Nanobody substitutions against the protein-export chaperone SecB

The nanobody covers a patch of SecB (from Staphylococcaceae) where helix ends and a loop lie beside β-strands. The patch mixes greasy side chains with acidic and basic ones, and it exposes backbone groups that can hydrogen bond. SecB is a bacterial chaperone that keeps proteins unfolded for export. All structures here are computed, and each verdict on binding reflects how a structure prediction model rated that variant's interface; nothing was measured.

Target, SecB: MSGELKFLNYEIEELYYRNDVNQNLKNNKMTPSLECSILQNENDKLKFKIRLKIDLGDEEFKKYDFHAIACIIGDFEIREESEYNLIPNAIAMLFPYIRSLISDLTSKGNKKPIILPPININELLRNAEIDKTEN
Starting nanobody: QVQLVESGGGLVRTGGSLRLSCAASGSSFSLLQFKWYRQAPGLQREWIATITNSGRINYASSVEGRFTGSRENEETVYLYLNNLEPEDTAVYYCEVGIIETLKTYWGQGTQVTVSS

Here is the predicted structure of the unmutated complex.
């Protein structure tokens, strides 16, 4: 049943990391900010993109001693129109890549990498927006 | 299948106000994004507002400040049309999108007529 949704590639829109070398805070109970946008192709209803953005830490280093952002855009294609749970499956295919990017970004120096917990896809989708694109 | 019913249109004088509503049925397990459009005779359909599943609302610049959207619940949204002018005369349409599947459905529209 895997042939209906095809993950074509992804691109990195943003990778950002800053660390406060003067602090050594325990970064306990971290809840990342997670955003999802769905870009529907106006010229091809069989194509769409998923934009995922993760924002971790604190840009002013008040609660956390770092700030990390990863934003990626995945390209997807379906072979035929379907009633399947299209978008949740696409997110599940894309999420491991942004999880890996965050782990790599946060594993600098003597700091342990941050491994994102399992994603609640339904909660992510509650705030998602469907926009249109021409390409 | 999702069905949409728009209502609240009618005849109103310049400067008047109307409340349009859009109710979706047949979608009890889906995450829904609503959009409002309008189409005047002989013109292309114009996007007016998007109401996201979370209740966030984006407006076209042509109506910002005069029109206000709101979301009552998972399946019902409103569009408040204030300070209406004859140029606002159009059929107003609601589109609902199912976030999980990207399927979209349209209502039949509700006529708004603004007289001088």
């Amino acid at each position: 049943m895997s042939g209906e949704l095809k993950f074509l590639n992804y691109e990195i829109e943003e990778l950002y990391y800053r660390n406060d070398v003067n602090q050594n805070l325990k970064n306990n109970k971290m809840t990342p900010s997670l955003e999802c946008s769905i870009l529907q192709n106006e010229n091809d209803k069989l194509k769409f993109k998923i934009r995922l953005k993760i924002d971790l830490g604190d840009e002013e280093f008040k609660k956390y001693d770092f700030h990390a952002i990863a934003c990626i855009i995945g390209d997807f294609e379906i072979r035929e129109e379907s009633e399947y749970n299209l978008i949740p499956n696409a997110i599940a295919m894309l999420f491991p890549y942004i999880r890996s990017l965050i782990s790599d970004l946060t594993s600098k120096g003597n700091k342990k990498p941050i491994i994102l917990p399992p994603i609640n896809i339904n909660e992510l989708l509650r705030n998602a927006e469907i926009d249109k694109t021409e390409n | 299948q999702v069905q949409l019913v728009e209502s609240g249109g009618g005849l109103v004088r310049t400067g008047g106000s109307l409340r349009l509503s859009c109710a979706a049925s047949g979608s009890s397990f889906s995450l829904l994004q609503f959009k409002w459009y309008r189409q005047a005779p002989g013109l292309q359909r114009e996007w007016i507002a998007t109401i996201t599943n979370s209740g966030r609302i984006n407006y076209a610049s042509s109506v910002e400040g005069r029109f206000t959207g709101s979301r009552e619940n998972e399946e019902t949204v409103y569009l408040y049309l204030n300070n209406l002018e004859p140029e606002d005369t159009a059929v107003y349409y609601c589109e609902v999108g199912i976030i999980e599947t990207l399927k979209t459905y349209w209502g039949q529209g509700t006529q708004v007529t603004v007289s001088s």

In the starting model, three binder loops shared the work. In CDR1, Leu31 packed on the target's Leu125 and Arg126, and Gln33 hydrogen bonded to the backbone of Ile130. In CDR2, Asn53 and Ser54 bonded with Arg126, and Arg56 paired with Glu129. In CDR3, the backbone of Glu100 bonded with that of Leu86 and Ile87, while Leu102 sat among Ile38, Gln40, Phe48, Leu86, Ile87 and Ile130. Each step below was built on the incumbent, the best design so far.

Step 1. Thr52Phe, in CDR2, was predicted to be helpful, and it became the incumbent. Thr52 had touched only the target's Glu129. Phe52 reached along the strand start, packing on Asn127, Ala128 and Glu129. The likely reason is size: a large aromatic ring covers more surface than a small threonine. Nearby, Leu31 also gained contact with Asn122, while Gln33 exchanged the backbone of Ile130 for that of Ala128.

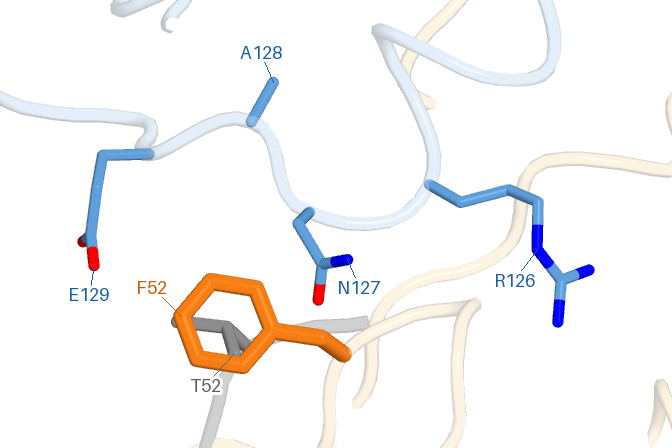
Thr52Phe, with the old side chain in gray, the new one in orange and target residues Arg126, Asn127, Ala128 and Glu129 in blue. Dashes in these pictures mark polar contacts in a single prediction; the text counts only contacts that most of the models share.

Step 2. Leu31Glu in CDR1 and Glu100Tyr in CDR3 were made together, and the pair was expected to reduce affinity, so the incumbent stayed. Leu31 had packed on Asn122 and Leu125; Glu31 made only slight contact with Arg126. Tyr100 packed on Pro88 and Leu125 and bonded to Asn122, but the backbone pairing with Leu86 and Ile87 was gone. That loss may have outweighed the new contacts, though the two substitutions cannot be separated.

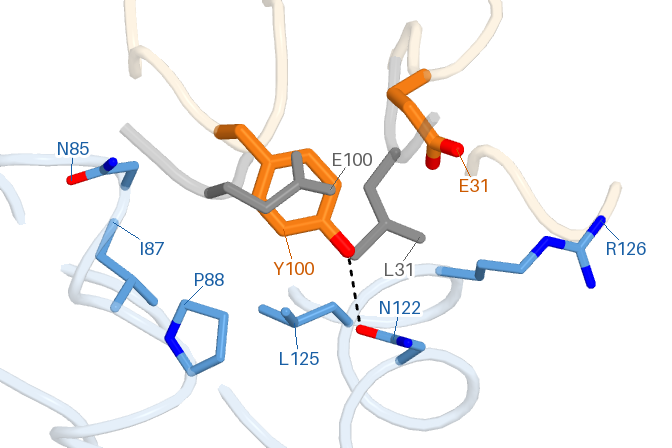
Leu31Glu and Glu100Tyr near target residues Asn85, Ile87, Pro88, Asn122, Leu125 and Arg126.

Step 3. Phe29His, in CDR1, was predicted to be harmful, and the incumbent was kept. Phe29 had packed on the target's Glu83, whereas His29 had no lasting contact. The whole binder also moved in the model: Leu31 left Asn122 and Leu125, and Leu32 packed instead on Ala128, Glu129 and Ile130. Histidine is smaller and more polar than phenylalanine, which may have weakened this edge of the interface.

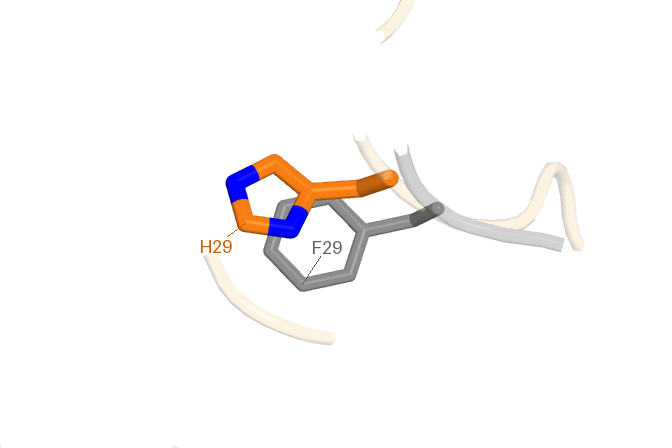
Phe29His, with the old binder laid onto the new pose; no target residue is close enough to be drawn.

Step 4. Glu100Trp, in CDR3, was expected to reduce affinity greatly, and the incumbent was unchanged. This substitution was made alone. Glu100 had paired backbone to backbone with Leu86 and Ile87 and packed on Pro88; Trp100 lost all of that and only grazed Tyr84 and Asn85. A bulky indole probably does not fit where the loop runs this close to the target. A new salt bridge from Lys35 to Glu129 did not make up for it.

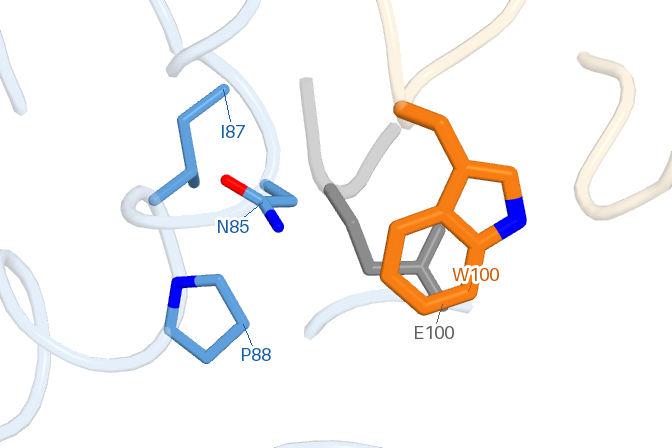
Glu100Trp beside target residues Asn85, Ile87 and Pro88.

Step 5. Leu31Gln, Ile57Val, Gly97Thr and Thr101Met were made together, and the set was predicted to be helpful; it became the incumbent. Gln31 still packed on Leu125 and now bonded to the backbone of Asn122 and Arg126. Thr97 packed on Ile130, where glycine had made no contact, and Met101 added Tyr84 to the earlier contact with Glu83. Position 57 touched nothing before or after. Extra side-chain reach plausibly helped, but the credit cannot be divided. Phe52 now packed on Glu129 alone.

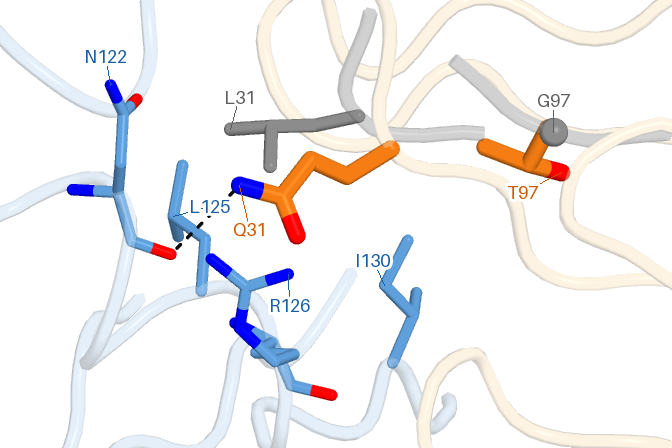
Leu31Gln and Gly97Thr near target residues Asn122, Leu125, Arg126 and Ile130.

Step 6. Gln31Asp, Phe52Arg, Ile99Tyr and Glu100Met, tried as a set, were predicted to be strongly harmful, and the incumbent stood. Asp31 lost every contact Gln31 had made, and Met100 kept Pro88 but not the backbone pairing. There were gains: Arg52 formed a salt bridge with Glu129, and Tyr99 packed on Leu125, Ala128 and Ile130. However, the pose shifted and Arg56 lost its own salt bridge with Glu129, so one arginine may simply have replaced another.

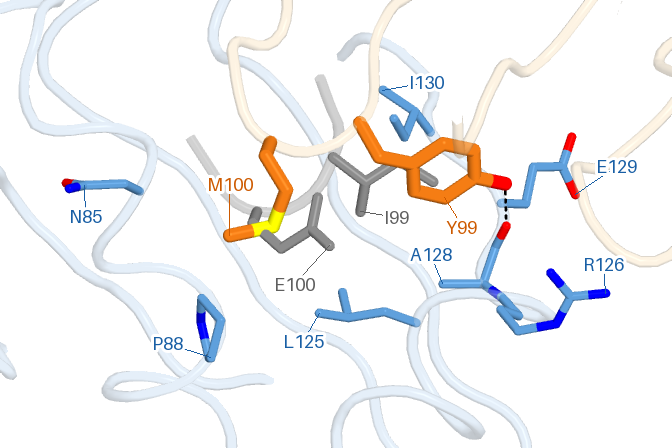
Ile99Tyr and Glu100Met near target residues Asn85, Pro88, Leu125, Arg126, Ala128, Glu129 and Ile130.

Step 7. Arg56His in CDR2 and Glu100Thr in CDR3 were predicted to be harmless together, leaving affinity about the same, and the incumbent was retained. His56 gave up the salt bridge with Glu129 and only brushed Asn127. Thr100 kept the backbone pairing with Leu86 and Ile87 and the packing on Pro88, losing only Leu125. That preserved pairing may be why the change was tolerated, which would suggest that the glutamate side chain itself matters little.

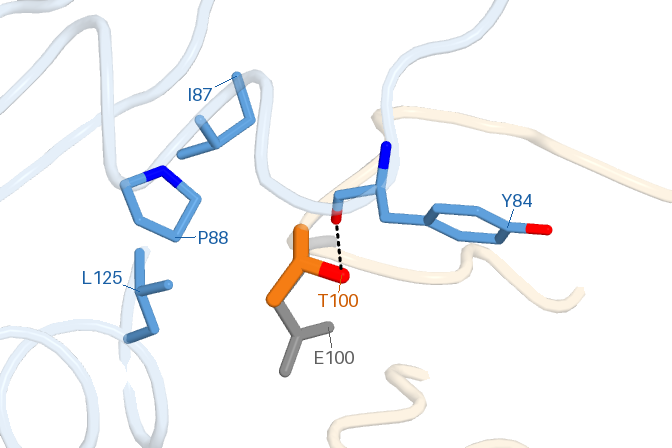
Glu100Thr near target residues Tyr84, Ile87, Pro88 and Leu125.

Step 8. Phe52Arg and Ser54Asn, both in CDR2, were expected to reduce affinity, so the incumbent remained. On paper the contacts looked sound. Arg52 still packed on Glu129, though with no salt bridge, and Asn54 kept its backbone pairing with Arg126 while adding a bond to Asn127. The one recorded loss was Gln31's bond to the backbone of Arg126. The contacts do not clearly explain the result.

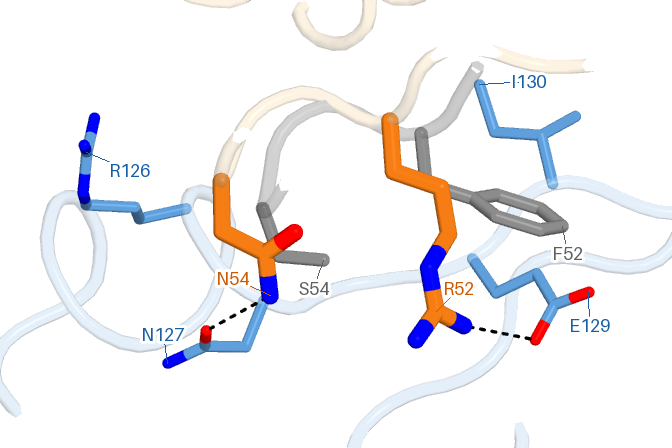
Phe52Arg and Ser54Asn near target residues Arg126, Asn127, Glu129 and Ile130.

Step 9. Phe52Tyr in CDR2 and Leu102Tyr in CDR3 were predicted to be strongly harmful as a pair, and the incumbent held. Each tyrosine found a polar partner, Tyr52 with Asp131 and Tyr102 with Gln40. Yet Tyr102 no longer packed on Phe48, the pose shifted, and Gln31 lost all its listed contacts. A larger, more polar side chain may suit the greasy pocket around Leu102 poorly, but the pair was never split.

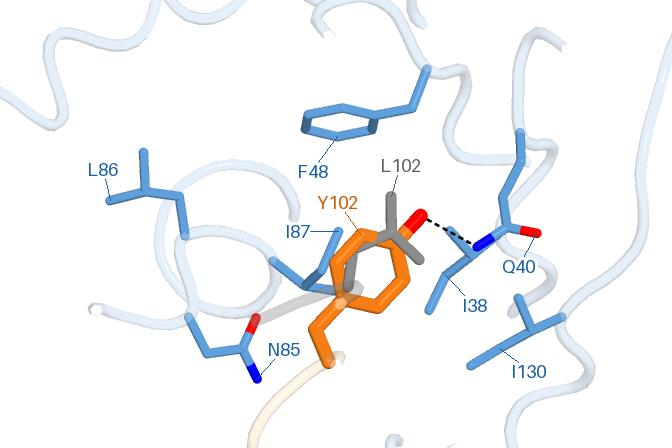
Leu102Tyr near target residues Ile38, Gln40, Phe48, Asn85, Leu86, Ile87 and Ile130.

Step 10. Gln31Asp, Arg56Asn, Thr97Phe and Glu100Ile, made together, were expected to reduce affinity greatly, and the incumbent was kept. In the incumbent these positions supplied bonds to the backbone of Asn122 and Arg126, a salt bridge with Glu129, packing on Ile130, and the backbone pairing with Leu86 and Ile87. The model could not place the variant reliably, so its new contacts cannot be read and no single substitution can be blamed.

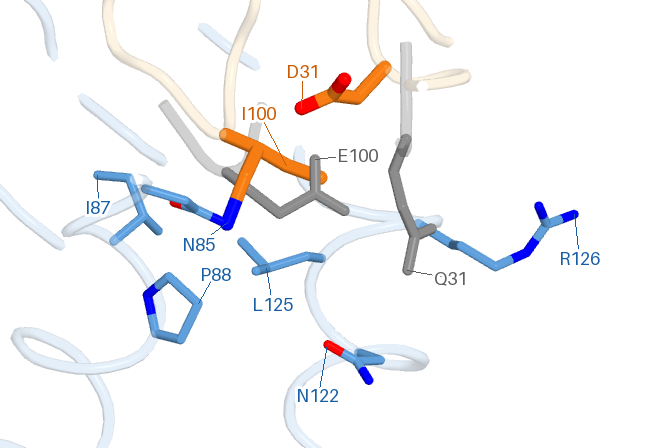
Gln31Asp and Glu100Ile near target residues Asn85, Ile87, Pro88, Asn122, Leu125 and Arg126.

Step 11. Thr97Trp and Leu102Phe, both in CDR3, were predicted to be harmful, and the incumbent did not change. Trp97 kept Ile130 and added Gln40, while Phe102 kept Ile38, Gln40, Phe48 and Ile87 but lost Ile130. Elsewhere, Asn53 lost its bonds to the backbone of Leu125 and Arg126. Two larger rings side by side may have crowded the loop and disturbed CDR2, though either could be responsible.

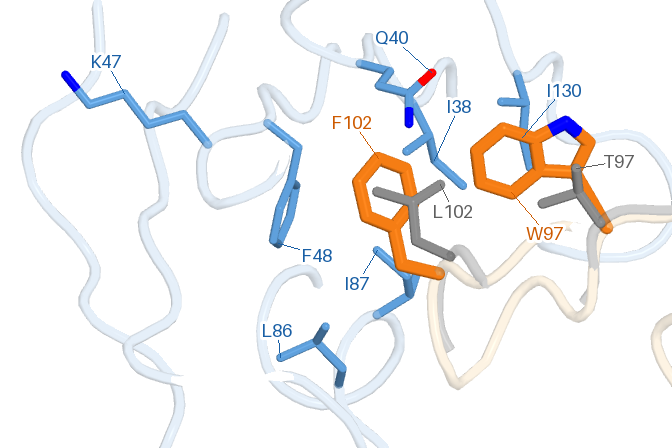
Thr97Trp and Leu102Phe near target residues Ile38, Gln40, Lys47, Phe48, Leu86, Ile87 and Ile130.

Step 12. Gln33Asp in CDR1 and Arg56Lys in CDR2 were predicted to be strongly harmful together, so the incumbent stayed in place. Gln33 had packed on Ile130 and bonded to its backbone, and Arg56 had paired with Glu129. No trustworthy placement emerged for the variant. Lysine keeps the positive charge of arginine, so the shorter, negatively charged Asp33 is the more likely culprit, but this was not tested alone.

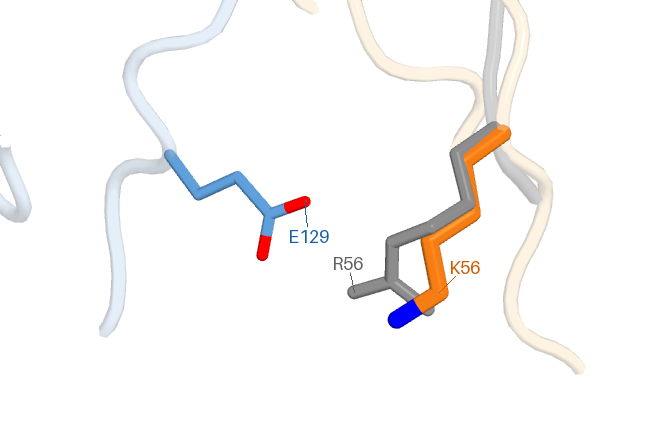
Arg56Lys, with the variant laid onto the earlier design's pose, beside target residue Glu129.

Step 13. Phe52Ile, Asn53Arg, Asn58Lys and Met101Thr were made together, and the set was expected to reduce affinity; the incumbent was left as it was. Arg53 sat close to the target's Arg126, where like charges repel, and lost the bonds Asn53 had made to the backbone of Leu125 and Arg126. Ile52 moved from Glu129 to Asn127, and Thr101 made fainter contact than Met101. Lys58 did gain a salt bridge with Glu129, evidently not enough to compensate.

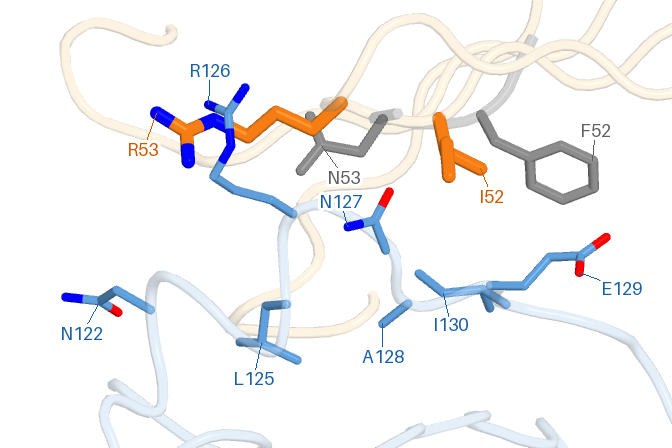
Phe52Ile and Asn53Arg near target residues Asn122, Leu125, Arg126, Asn127, Ala128, Glu129 and Ile130.

Step 14. Phe29Leu, Asn53Gln, Glu100Phe and Met101Glu, tried as a set, were predicted to be strongly harmful, and the incumbent remained. Phe100 packed on Asn85, Pro88 and Leu125, but its backbone paired with Asn85 instead of Leu86 and Ile87. Glu101 lost Met101's packing on Glu83, perhaps because two acids repel, and Gln31 lost its contacts. Which change did most of the damage is unknown.

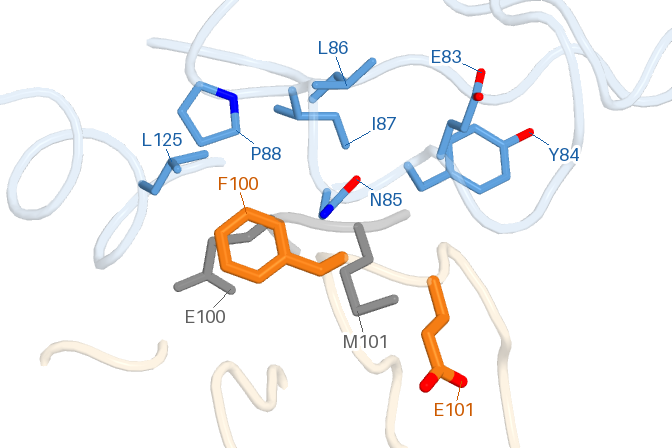
Glu100Phe and Met101Glu near target residues Glu83, Tyr84, Asn85, Leu86, Ile87, Pro88 and Leu125.

Step 15. Lys35Asn in CDR1 and Asn58Lys in CDR2 were predicted to be helpful together, and the result became the incumbent. Lys35 had sat near the target's Lys132, an unfavorable meeting of two positive charges. Asn35 removed that clash and made no lasting contact of its own, while the binder's Glu95 now formed a salt bridge with Lys132. Lys58 touched nothing steadily, so relief at position 35 is the likelier source of the gain, though not a proven one.

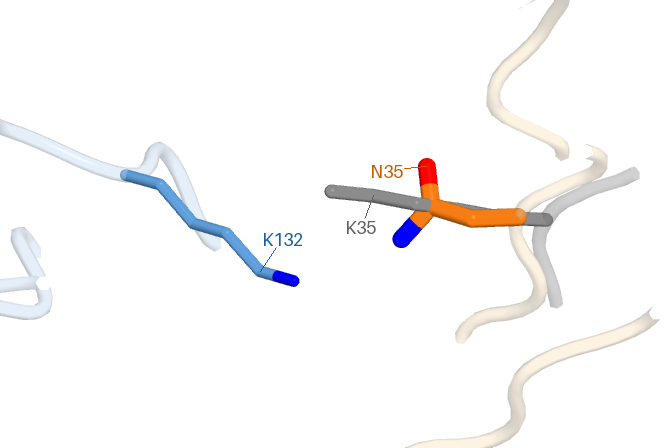
Lys35Asn beside target residue Lys132.

The design from step 15 was the overall best, predicted to bind far better than the starting nanobody. It carries Leu31Gln, Lys35Asn, Thr52Phe, Ile57Val, Asn58Lys, Gly97Thr and Thr101Met.

Final nanobody: QVQLVESGGGLVRTGGSLRLSCAASGSSFSQLQFNWYRQAPGLQREWIATIFNSGRVKYASSVEGRFTGSRENEETVYLYLNNLEPEDTAVYYCEVTIIEMLKTYWGQGTQVTVSS

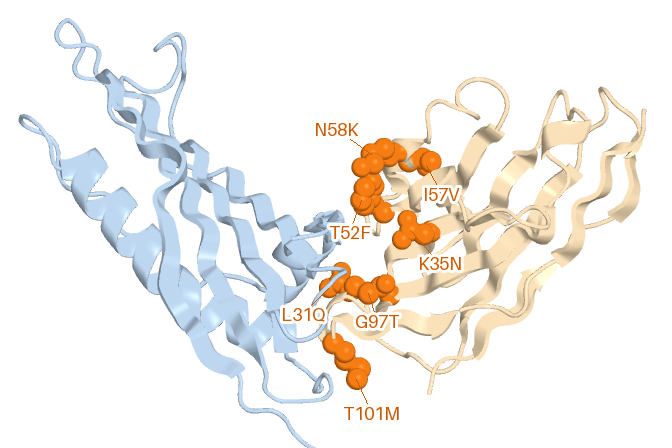
The whole final complex, with the target in pale blue, the binder in pale orange and the side chains that differ from the start as orange spheres.

What this target wants from a binder

The predictions favor a CDR3 that lies close to SecB at position 100, where backbone pairing with Leu86 and Ile87 seems to count for more than the side chain. Thr100 kept that pairing and was tolerated; Trp100 alone lost it and did badly, and Tyr, Met and Phe lost it in losing combinations. Position 102 favors leucine among Ile38, Phe48, Ile87 and Ile130, since neither Tyr nor Phe came through in its pairing. Threonine at 97 appeared in a helpful set, while larger aromatics there did not.

In CDR1, glutamine suits positions 31 and 33, where it can bond to exposed target backbone; every variant with an acid at either position fared worse, always alongside other changes. Phe29 is best left alone. In CDR2, Phe52 was the one clear single gain, and Tyr, Arg and Ile there appeared only in losing combinations. Asn53 suits the backbone near Arg126, where an added positive charge looks unwise. Arg56 can pair with Glu129, but its loss was tolerated once. Finally, charge should be matched to the neighborhood: the predictions favor an acid near Lys132 and no lysine beside it.